Mutating a minibinder against a bacterial SMI1-KNR4 protein

The target was a bacterial protein of the SMI1-KNR4 cell-wall family, or possibly one domain of it. Its sequence was: MEDVIQYILETNGPDETPPELPDEQLLARIEKEHGIQLPAGLREFLLCVGDVERGRLEPVTVTDEDRHTYLPELMEIAWDQGVPRDLIVLCEDEGDFYLVGPDGAVVLWRCIGEGGLTEDRWESVWDWARDEWLRL

The binding site was a largely acidic surface assembled from helix, strand and loop residues. The starting design, an 89-residue minibinder, faced it mainly with helices 1 and 4 and had this sequence: GKIEEIKEIKRRFFQAVRNINDERVEEVFEELYEILGEVSPELAEEFKELVKKYEPGDFEDVKVKRRVRRELHPLQKEALKKLEERLNQ

This is the structural model for those sequences.
Amino acid sequence: MEDVIQYILETNGPDETPPELPDEQLLARIEKEHGIQLPAGLREFLLCVGDVERGRLEPVTVTDEDRHTYLPELMEIAWDQGVPRDLIVLCEDEGDFYLVGPDGAVVLWRCIGEGGLTEDRWESVWDWARDEWLRL
Amino acid sequence: GKIEEIKEIKRRFFQAVRNINDERVEEVFEELYEILGEVSPELAEEFKELVKKYEPGDFEDVKVKRRVRRELHPLQKEALKKLEERLNQ
Repeated sequence: MEDVIQYILETNGPDETPPELPDEQLLARIEKEHGIQLPAGLREFLLCVGDVERGRLEPVTVTDEDRHTYLPELMEIAWDQGVPRDLIVLCEDEGDFYLVGPDGAVVLWRCIGEGGLTEDRWESVWDWARDEWLRL
Repeated sequence: GKIEEIKEIKRRFFQAVRNINDERVEEVFEELYEILGEVSPELAEEFKELVKKYEPGDFEDVKVKRRVRRELHPLQKEALKKLEERLNQ
């Protein structure tokens, strides 16, 4: 976590307007309205860096329904692909999904080919953010 | 190879879907029509019928952009299914 936040503070994002940072009340409303339960690691990620854009991968956002990264929209797409209901989208990558499970680990879902979950795993959202999102 | 061709079609498709949020939506729709046509002529025609109801100025409205992305969900699912079928041939 600290290394991710330090990198973000030391670098600049794109010249575009970033999304807004969510608060706990918005996250609770999203959970209720869309029938999802955010794992604690994903909740913390959204509260801390849910307004941050960096690099090619674009993690989910919750503050702007217009963005292609909008978490409730991506959940609907993931469910249509057969993603289990207890896995929550962390990031979409060209139809593939990084998903957070109830244990807080991140796994990868492929949309074609063998399909479904691969053997890829990050032990936490912050491990994923360091090693896959930002590749520190 | 066959796998690389399918990966390129998938890449182009999802990049185009992301660009629906862009001000250049007409270019994006032309690109989507071409990409879907490479997957299936029926899907390209379904897309054409889907977007027929929208006027050029409608895409200044965020609700319209969101609706188009949602209306694309069945087409995305079917396109992925057809690409998967090509892998198994």

Nothing was measured at the bench: all structures and effects on binding were a model's predictions. Each step mutated the current lead, meaning the best design so far.

Step 1 was R18E in binder helix 1, where the arginine formed a salt bridge with target E58 and lay against target H68. In the R18E variant, the predicted association was weaker than in the current lead, and the mutation was dropped. The model could not place the variant reliably, but a carboxylate facing E58 probably turned attraction into repulsion.

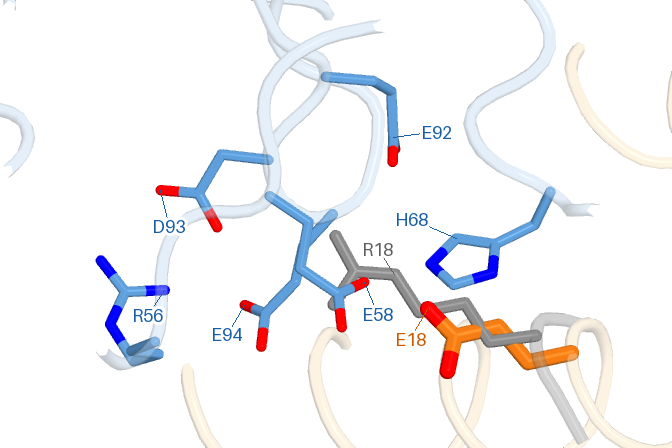
R18E near target E58 and H68, with the old side chain gray, the new one orange and target residues blue. The close-ups each come from a single predicted structure, whose polar contacts are dashed; the text goes by what most predictions agree on, which may be fewer bonds.

Step 2, H73F, replaced a helix 4 histidine that rested on target I77. Relative to the current lead, H73F seemed to strongly disfavor complex formation in the model, and it was discarded. No dependable binding geometry emerged. Phenylalanine kept a ring but offered no polar atoms, which this position may have needed.

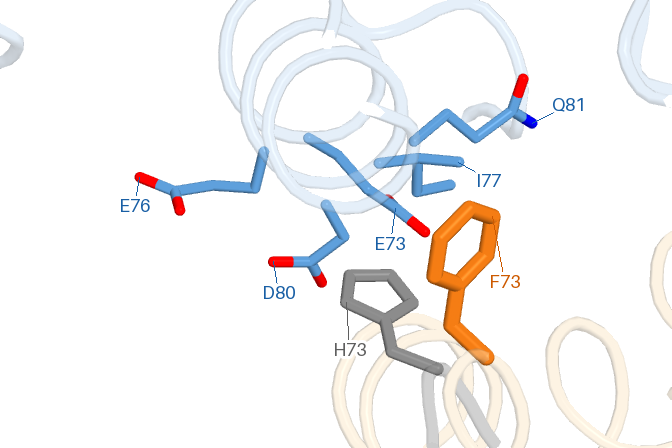
H73F laid onto the earlier design's pose, near target I77, D80 and Q81.

Step 3 was F14I in helix 1, whose phenylalanine covered target loop residues E94 and G95. When F14I was introduced into the current lead, predicted binding declined, so F14 stayed. The variant's placement was uncertain. Glycine leaves the backbone exposed, and a flat ring plausibly lay against it better than a branched side chain could.

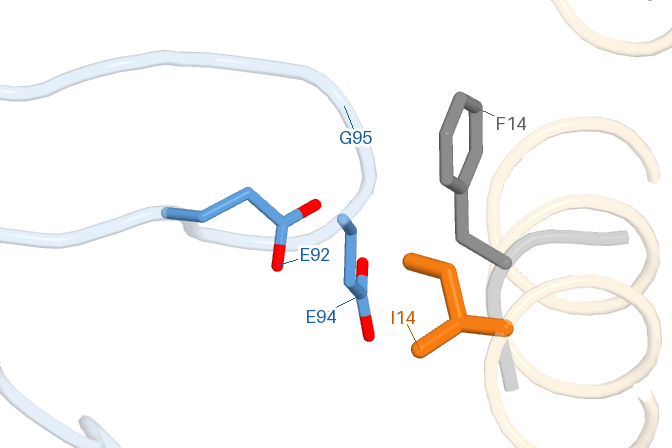
F14I beside target E92, E94 and G95.

Step 4, R69M, changed a helix 4 arginine that hydrogen-bonded to the backbone of target D66 and made a salt bridge with target E73. The predicted consequence was greatly weakened binding, and the mutation was rejected. The model found no convincing arrangement. Methionine is long and flexible but uncharged, so the lost polar interactions were the likely cause.

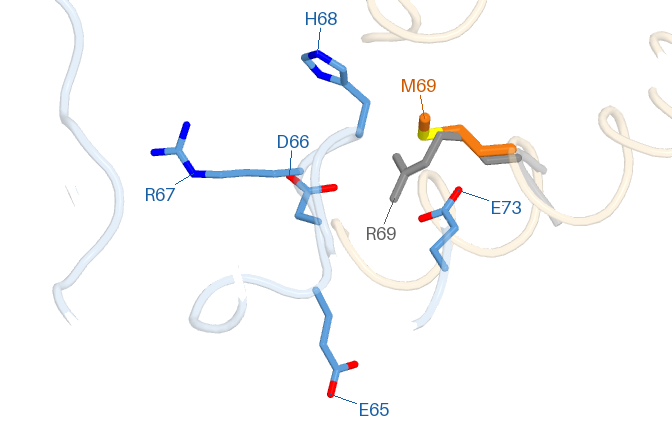
R69M laid onto the earlier design's pose, near target D66, H68 and E73.

Step 5 was K77V in helix 4, where the lysine only grazed target D80. Relative to the current lead, K77V made the predicted interaction far stronger, and this variant became the lead. V77 settled against target C111, and the binder shifted. Binder K10 moved its salt bridge from target D96 to E94, while binder R11 left E94. Binder R66 now leaned on target Y70 and E73 instead of E65, though it kept its salt bridge to E65. A compact nonpolar side chain probably suited the cysteine, but the wider rearrangement may also have contributed.

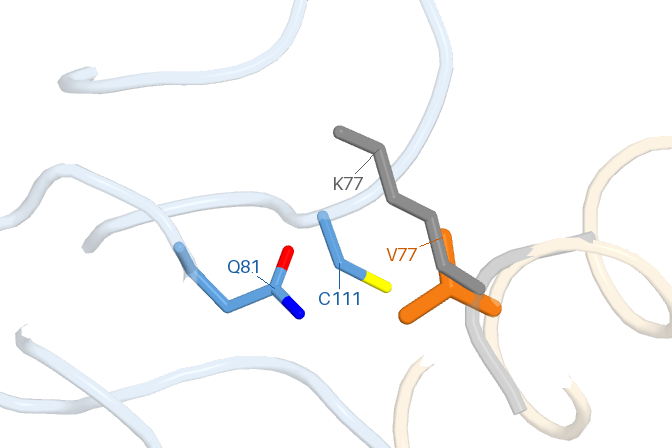
K77V near target Q81 and C111, with the old binder laid onto the new pose.

Step 6, K10I, replaced the helix 1 lysine that now lay along target E94 and paired with its charge. In the K10I variant, predicted binding was about as strong as in the current lead, which was retained. I10 still touched E94, suggesting that the salt bridge added little. Ion pairs near water often barely repay the cost of desolvating their charges.

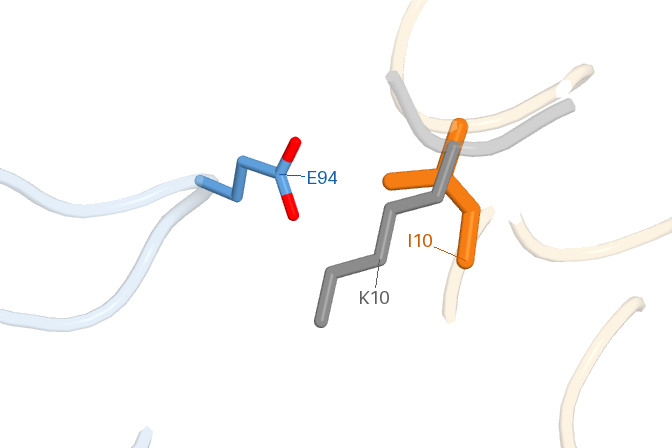
K10I beside target E94.

Step 7 was R69Q. In the shifted pose, this helix 4 arginine rested on target H68 and kept its salt bridge with target E73. In the model, R69Q seemed to heavily disfavor complex formation, and it was set aside. Q69 hydrogen-bonded to the backbone of target H68 and touched target I77, but binder K10 lost its salt bridge to target E94, and binder R66 left target Y70. Together with the methionine result, this pointed to a need for positive charge near E73.

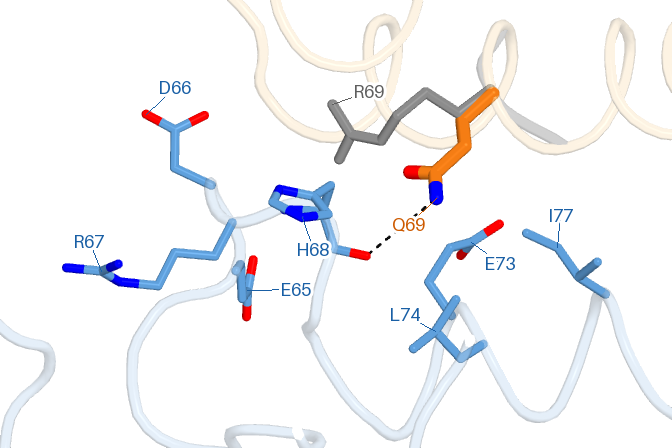
R69Q among target H68, E73 and I77.

Step 8, L80F, altered a helix 4 leucine that sat against target I112. When L80F was introduced, predicted binding declined sharply, and the leucine was kept. No trustworthy pose was obtained. Both residues are hydrophobic, so the trouble may have been shape, with too little room for a larger, rigid ring.

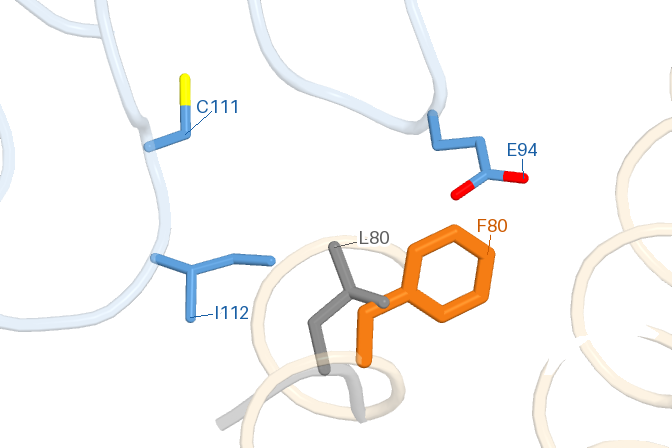
L80F near target E94, C111 and I112.

Step 9 was F14Q, at the helix 1 ring that still covered target E94 and G95. The computed consequence was weakened binding, and the lead was unchanged. Q14 hydrogen-bonded to target E92 and stayed against E94 but left G95, which binder H73 now touched. As with isoleucine, the replacement apparently could not make up for the broad aromatic face.

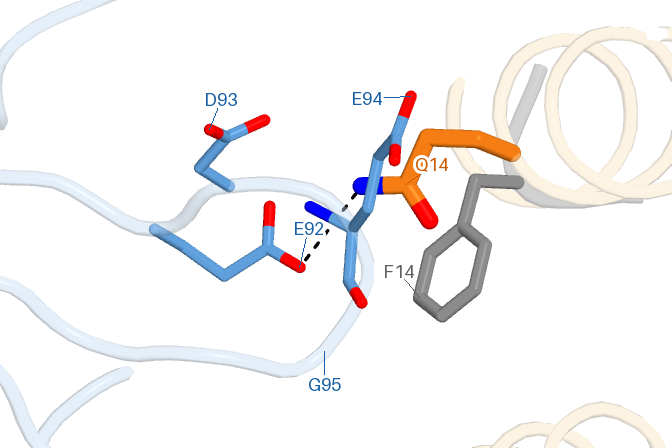
F14Q beside target E92, E94 and G95.

Step 10, H73T, replaced the helix 4 histidine, which by then touched target I77 and Q81 and hydrogen-bonded to the latter. Relative to the current lead, H73T made the modelled interaction much weaker, and it was not kept. Its contacts could not be assigned with confidence. Threonine was probably too short to reach these partners, and its branching also suits helices poorly.

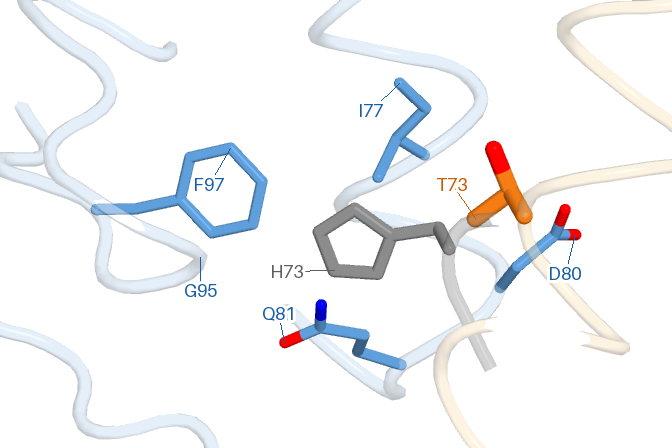
H73T near target I77, Q81 and F97.

Step 11 was E84L in helix 4, where the glutamate lay against target I112 and hydrogen-bonded to the backbone of target G113. In the E84L variant, the predicted association was far weaker than in the current lead, so E84 remained. L84 preserved the I112 contact but lost the hydrogen bond, which had likely anchored this end of the helix to the target loop.

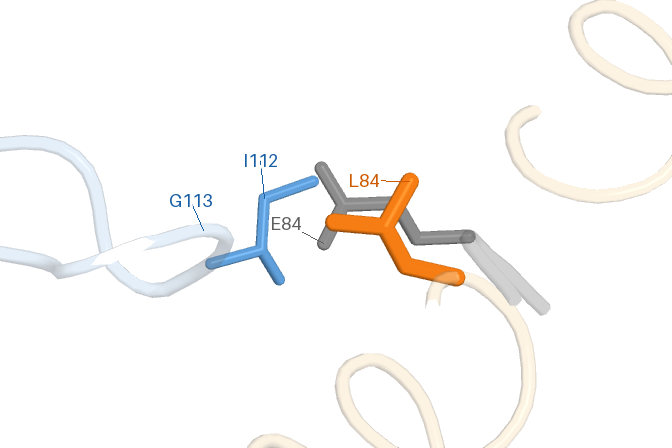
E84L beside target I112 and G113.

Step 12 combined V62A and R66L in helix 4. Binder V62 touched target E65 and D66, while binder R66 formed a salt bridge with E65 and leaned on target Y70 and E73. The pair seemed to strongly disfavor complex formation in the model, and both were dropped. The binding geometry was unresolved. Reduced packing at 62 or lost polarity at 66 could have been responsible.

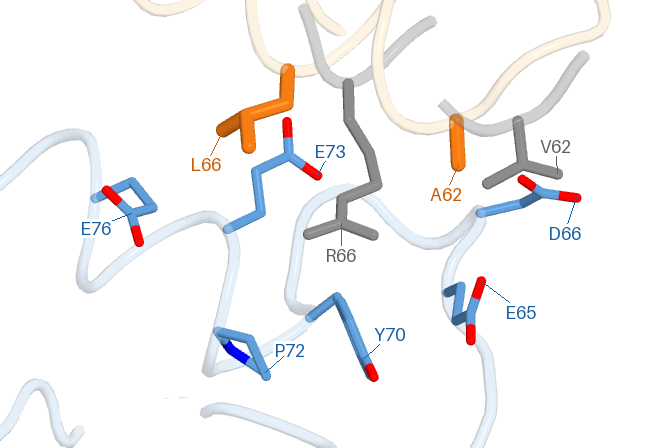
V62A and R66L near target E65, D66, Y70 and E73.

Step 13 made R66L alone, replacing the same arginine beside target E65, Y70 and E73. When it was introduced into the current lead, predicted binding fell steeply, and it was rejected. Again there was no reliable pose. R66L was thus sufficient for a large loss, perhaps because leucine could not hydrogen-bond in these polar surroundings. The effect of V62A by itself remained unknown.

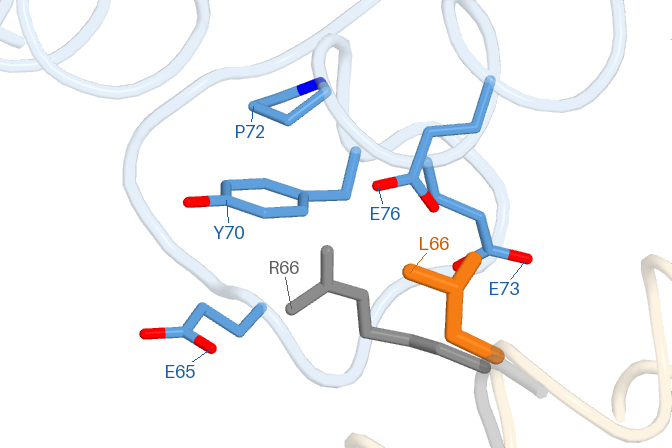
R66L laid onto the earlier design's pose, near target E65, Y70 and E73.

Step 14 was H73N, at the helix 4 histidine that contacted target I77 and Q81. The predicted consequence was severely weakened binding, and the lead stood. The model could not settle on a placement. Asparagine can mimic some of histidine's hydrogen bonding, so polarity without the reach and surface of a ring appeared insufficient.

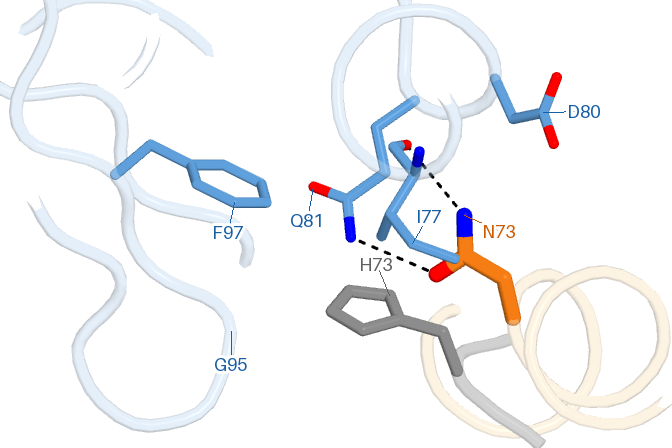
H73N near target I77, Q81 and G95.

Step 15, K81R, exchanged a helix 4 lysine that rested on target I112. Relative to the current lead, K81R made the predicted interaction neither appreciably stronger nor weaker, and the lysine stayed. R81 merely brushed target C111 and I112. The charge was conserved, and the original contact probably contributed little.

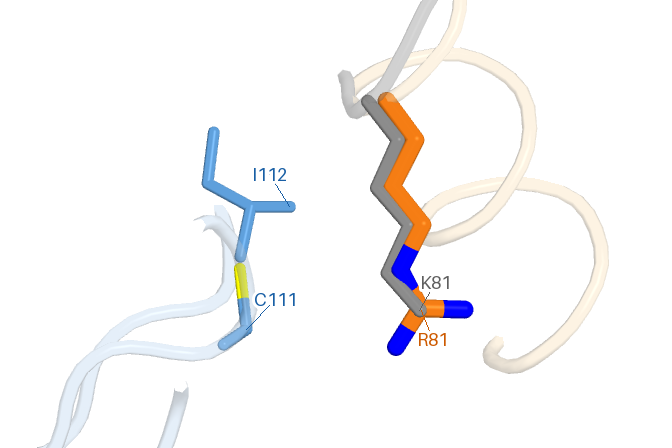
K81R beside target C111 and I112.

Step 16 was R66Q, at the helix 4 arginine that paired with target E65 and lay against target Y70 and E73. In the R66Q variant, predicted binding was stronger than in the current lead, and the mutation was carried forward with K77V. Q66 hydrogen-bonded to the backbone of E65 and still touched E73. Set beside the leucine result, this suggested that the position needed hydrogen bonding more than charge.

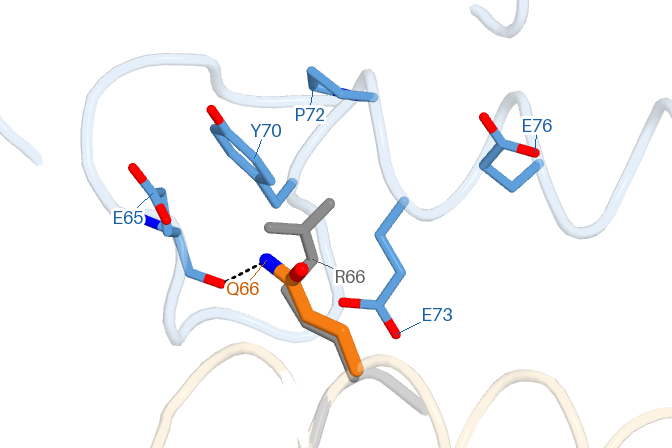
R66Q among target E65, Y70 and E73.

Step 17 combined R67A and R70Q in helix 4. Binder R67 had no persistent target contact, whereas binder R70 lay against target E76 and I77 and formed salt bridges with target E76 and D80. The pair seemed to greatly disfavor complex formation in the model, and neither was kept. No credible pose emerged. Losing the R70 salt bridges was a plausible explanation, but neither mutation was tested alone.

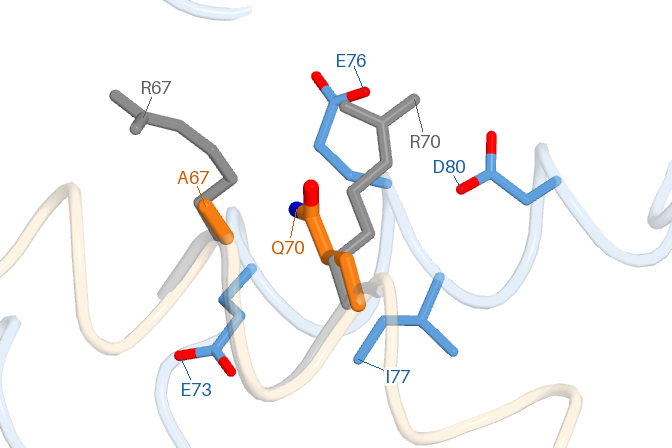
R67A and R70Q laid onto the earlier design's pose, near target E76, I77 and D80.

Step 18 was H73Y, replacing the helix 4 histidine that rested on target I77 and hydrogen-bonded to target Q81. When H73Y was introduced, predicted binding improved, and the variant became the lead. Y73 touched target I77, Q81, E92, G95 and F97, and hydrogen-bonded to E92 and the backbone of G95. Binder R69 regained contact with target H68, while binder K81 left target I112. A ring with a polar tip seemed to supply both packing and hydrogen bonding. Phenylalanine had been tried before the pose shifted, however, so that comparison did not isolate the hydroxyl.

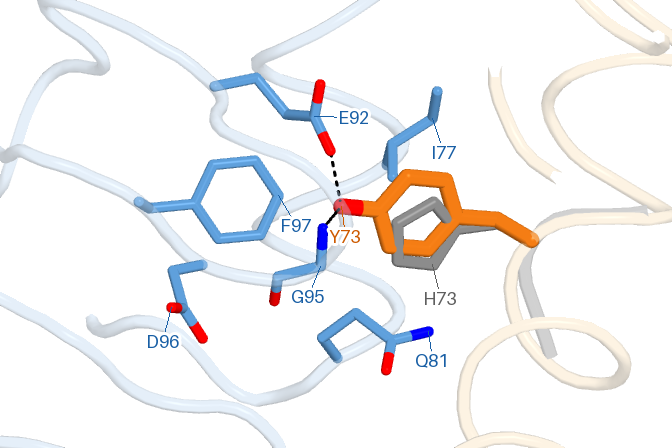
H73Y among target I77, Q81, E92, G95 and F97.

Step 19 combined F13L and R18K in helix 1. Binder F13 made no lasting target contact, while binder R18 by then formed salt bridges with target E58 and E92 and touched target H68. The predicted consequence was strengthened binding, and both mutations were adopted. L13 also had no steady partner, and K18 kept E58 and H68 but lost E92. These contacts did not explain the gain, and neither mutation could be credited alone.

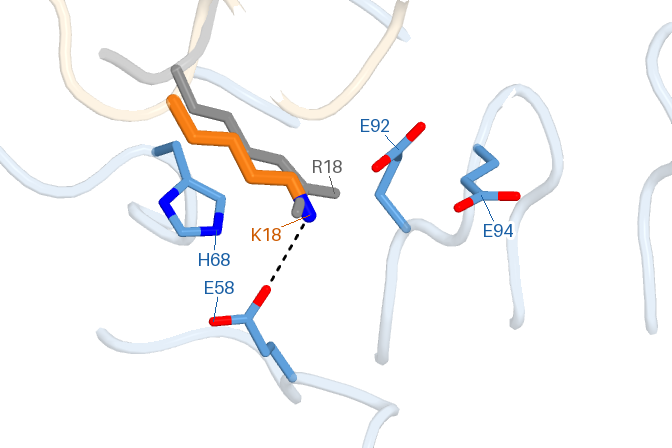
R18K near target E58, H68 and E92.

The best design overall carried F13L, R18K, R66Q, H73Y and K77V. It was predicted to bind far better than the start, with a confidently modelled interface, and its sequence was: GKIEEIKEIKRRLFQAVKNINDERVEEVFEELYEILGEVSPELAEEFKELVKKYEPGDFEDVKVKQRVRRELYPLQVEALKKLEERLNQ

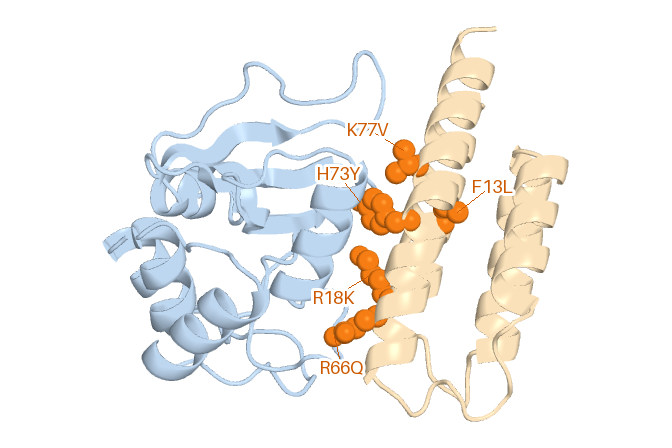
The whole final complex, with the target pale blue, the binder pale orange and side chains that differ from the start as orange spheres.

The predictions favored a binder whose helix 4 carried most of the interface. Binder R69 supplied positive charge opposite target E73, and binder R70 did so opposite target E76 and D80, although R70 was only changed as part of a pair. Binder K63 and K65 formed salt bridges with target E65 and D66, respectively, but were never varied. Elsewhere on that helix, the model preferred a hydrogen-bonding glutamine at 66, a tyrosine at 73 reaching target E92 and G95, a small nonpolar valine at 77 against target C111, leucine at 80, and a glutamate at 84 for the backbone of target G113.

On binder helix 1, the predictions favored an aromatic ring at 14 over target E94 and G95, and a positive residue at 18 facing target E58. Binder positions 10 and 81 tolerated the replacements tried. The changes to avoid in the binder, as far as the model could tell, were reversing the charge at 18, neutralizing 69, removing the ring at 14, putting leucine in place of the polar residues at 66 or 84, enlarging 80 to phenylalanine, and giving 73 either a short side chain or a ring with no polar group.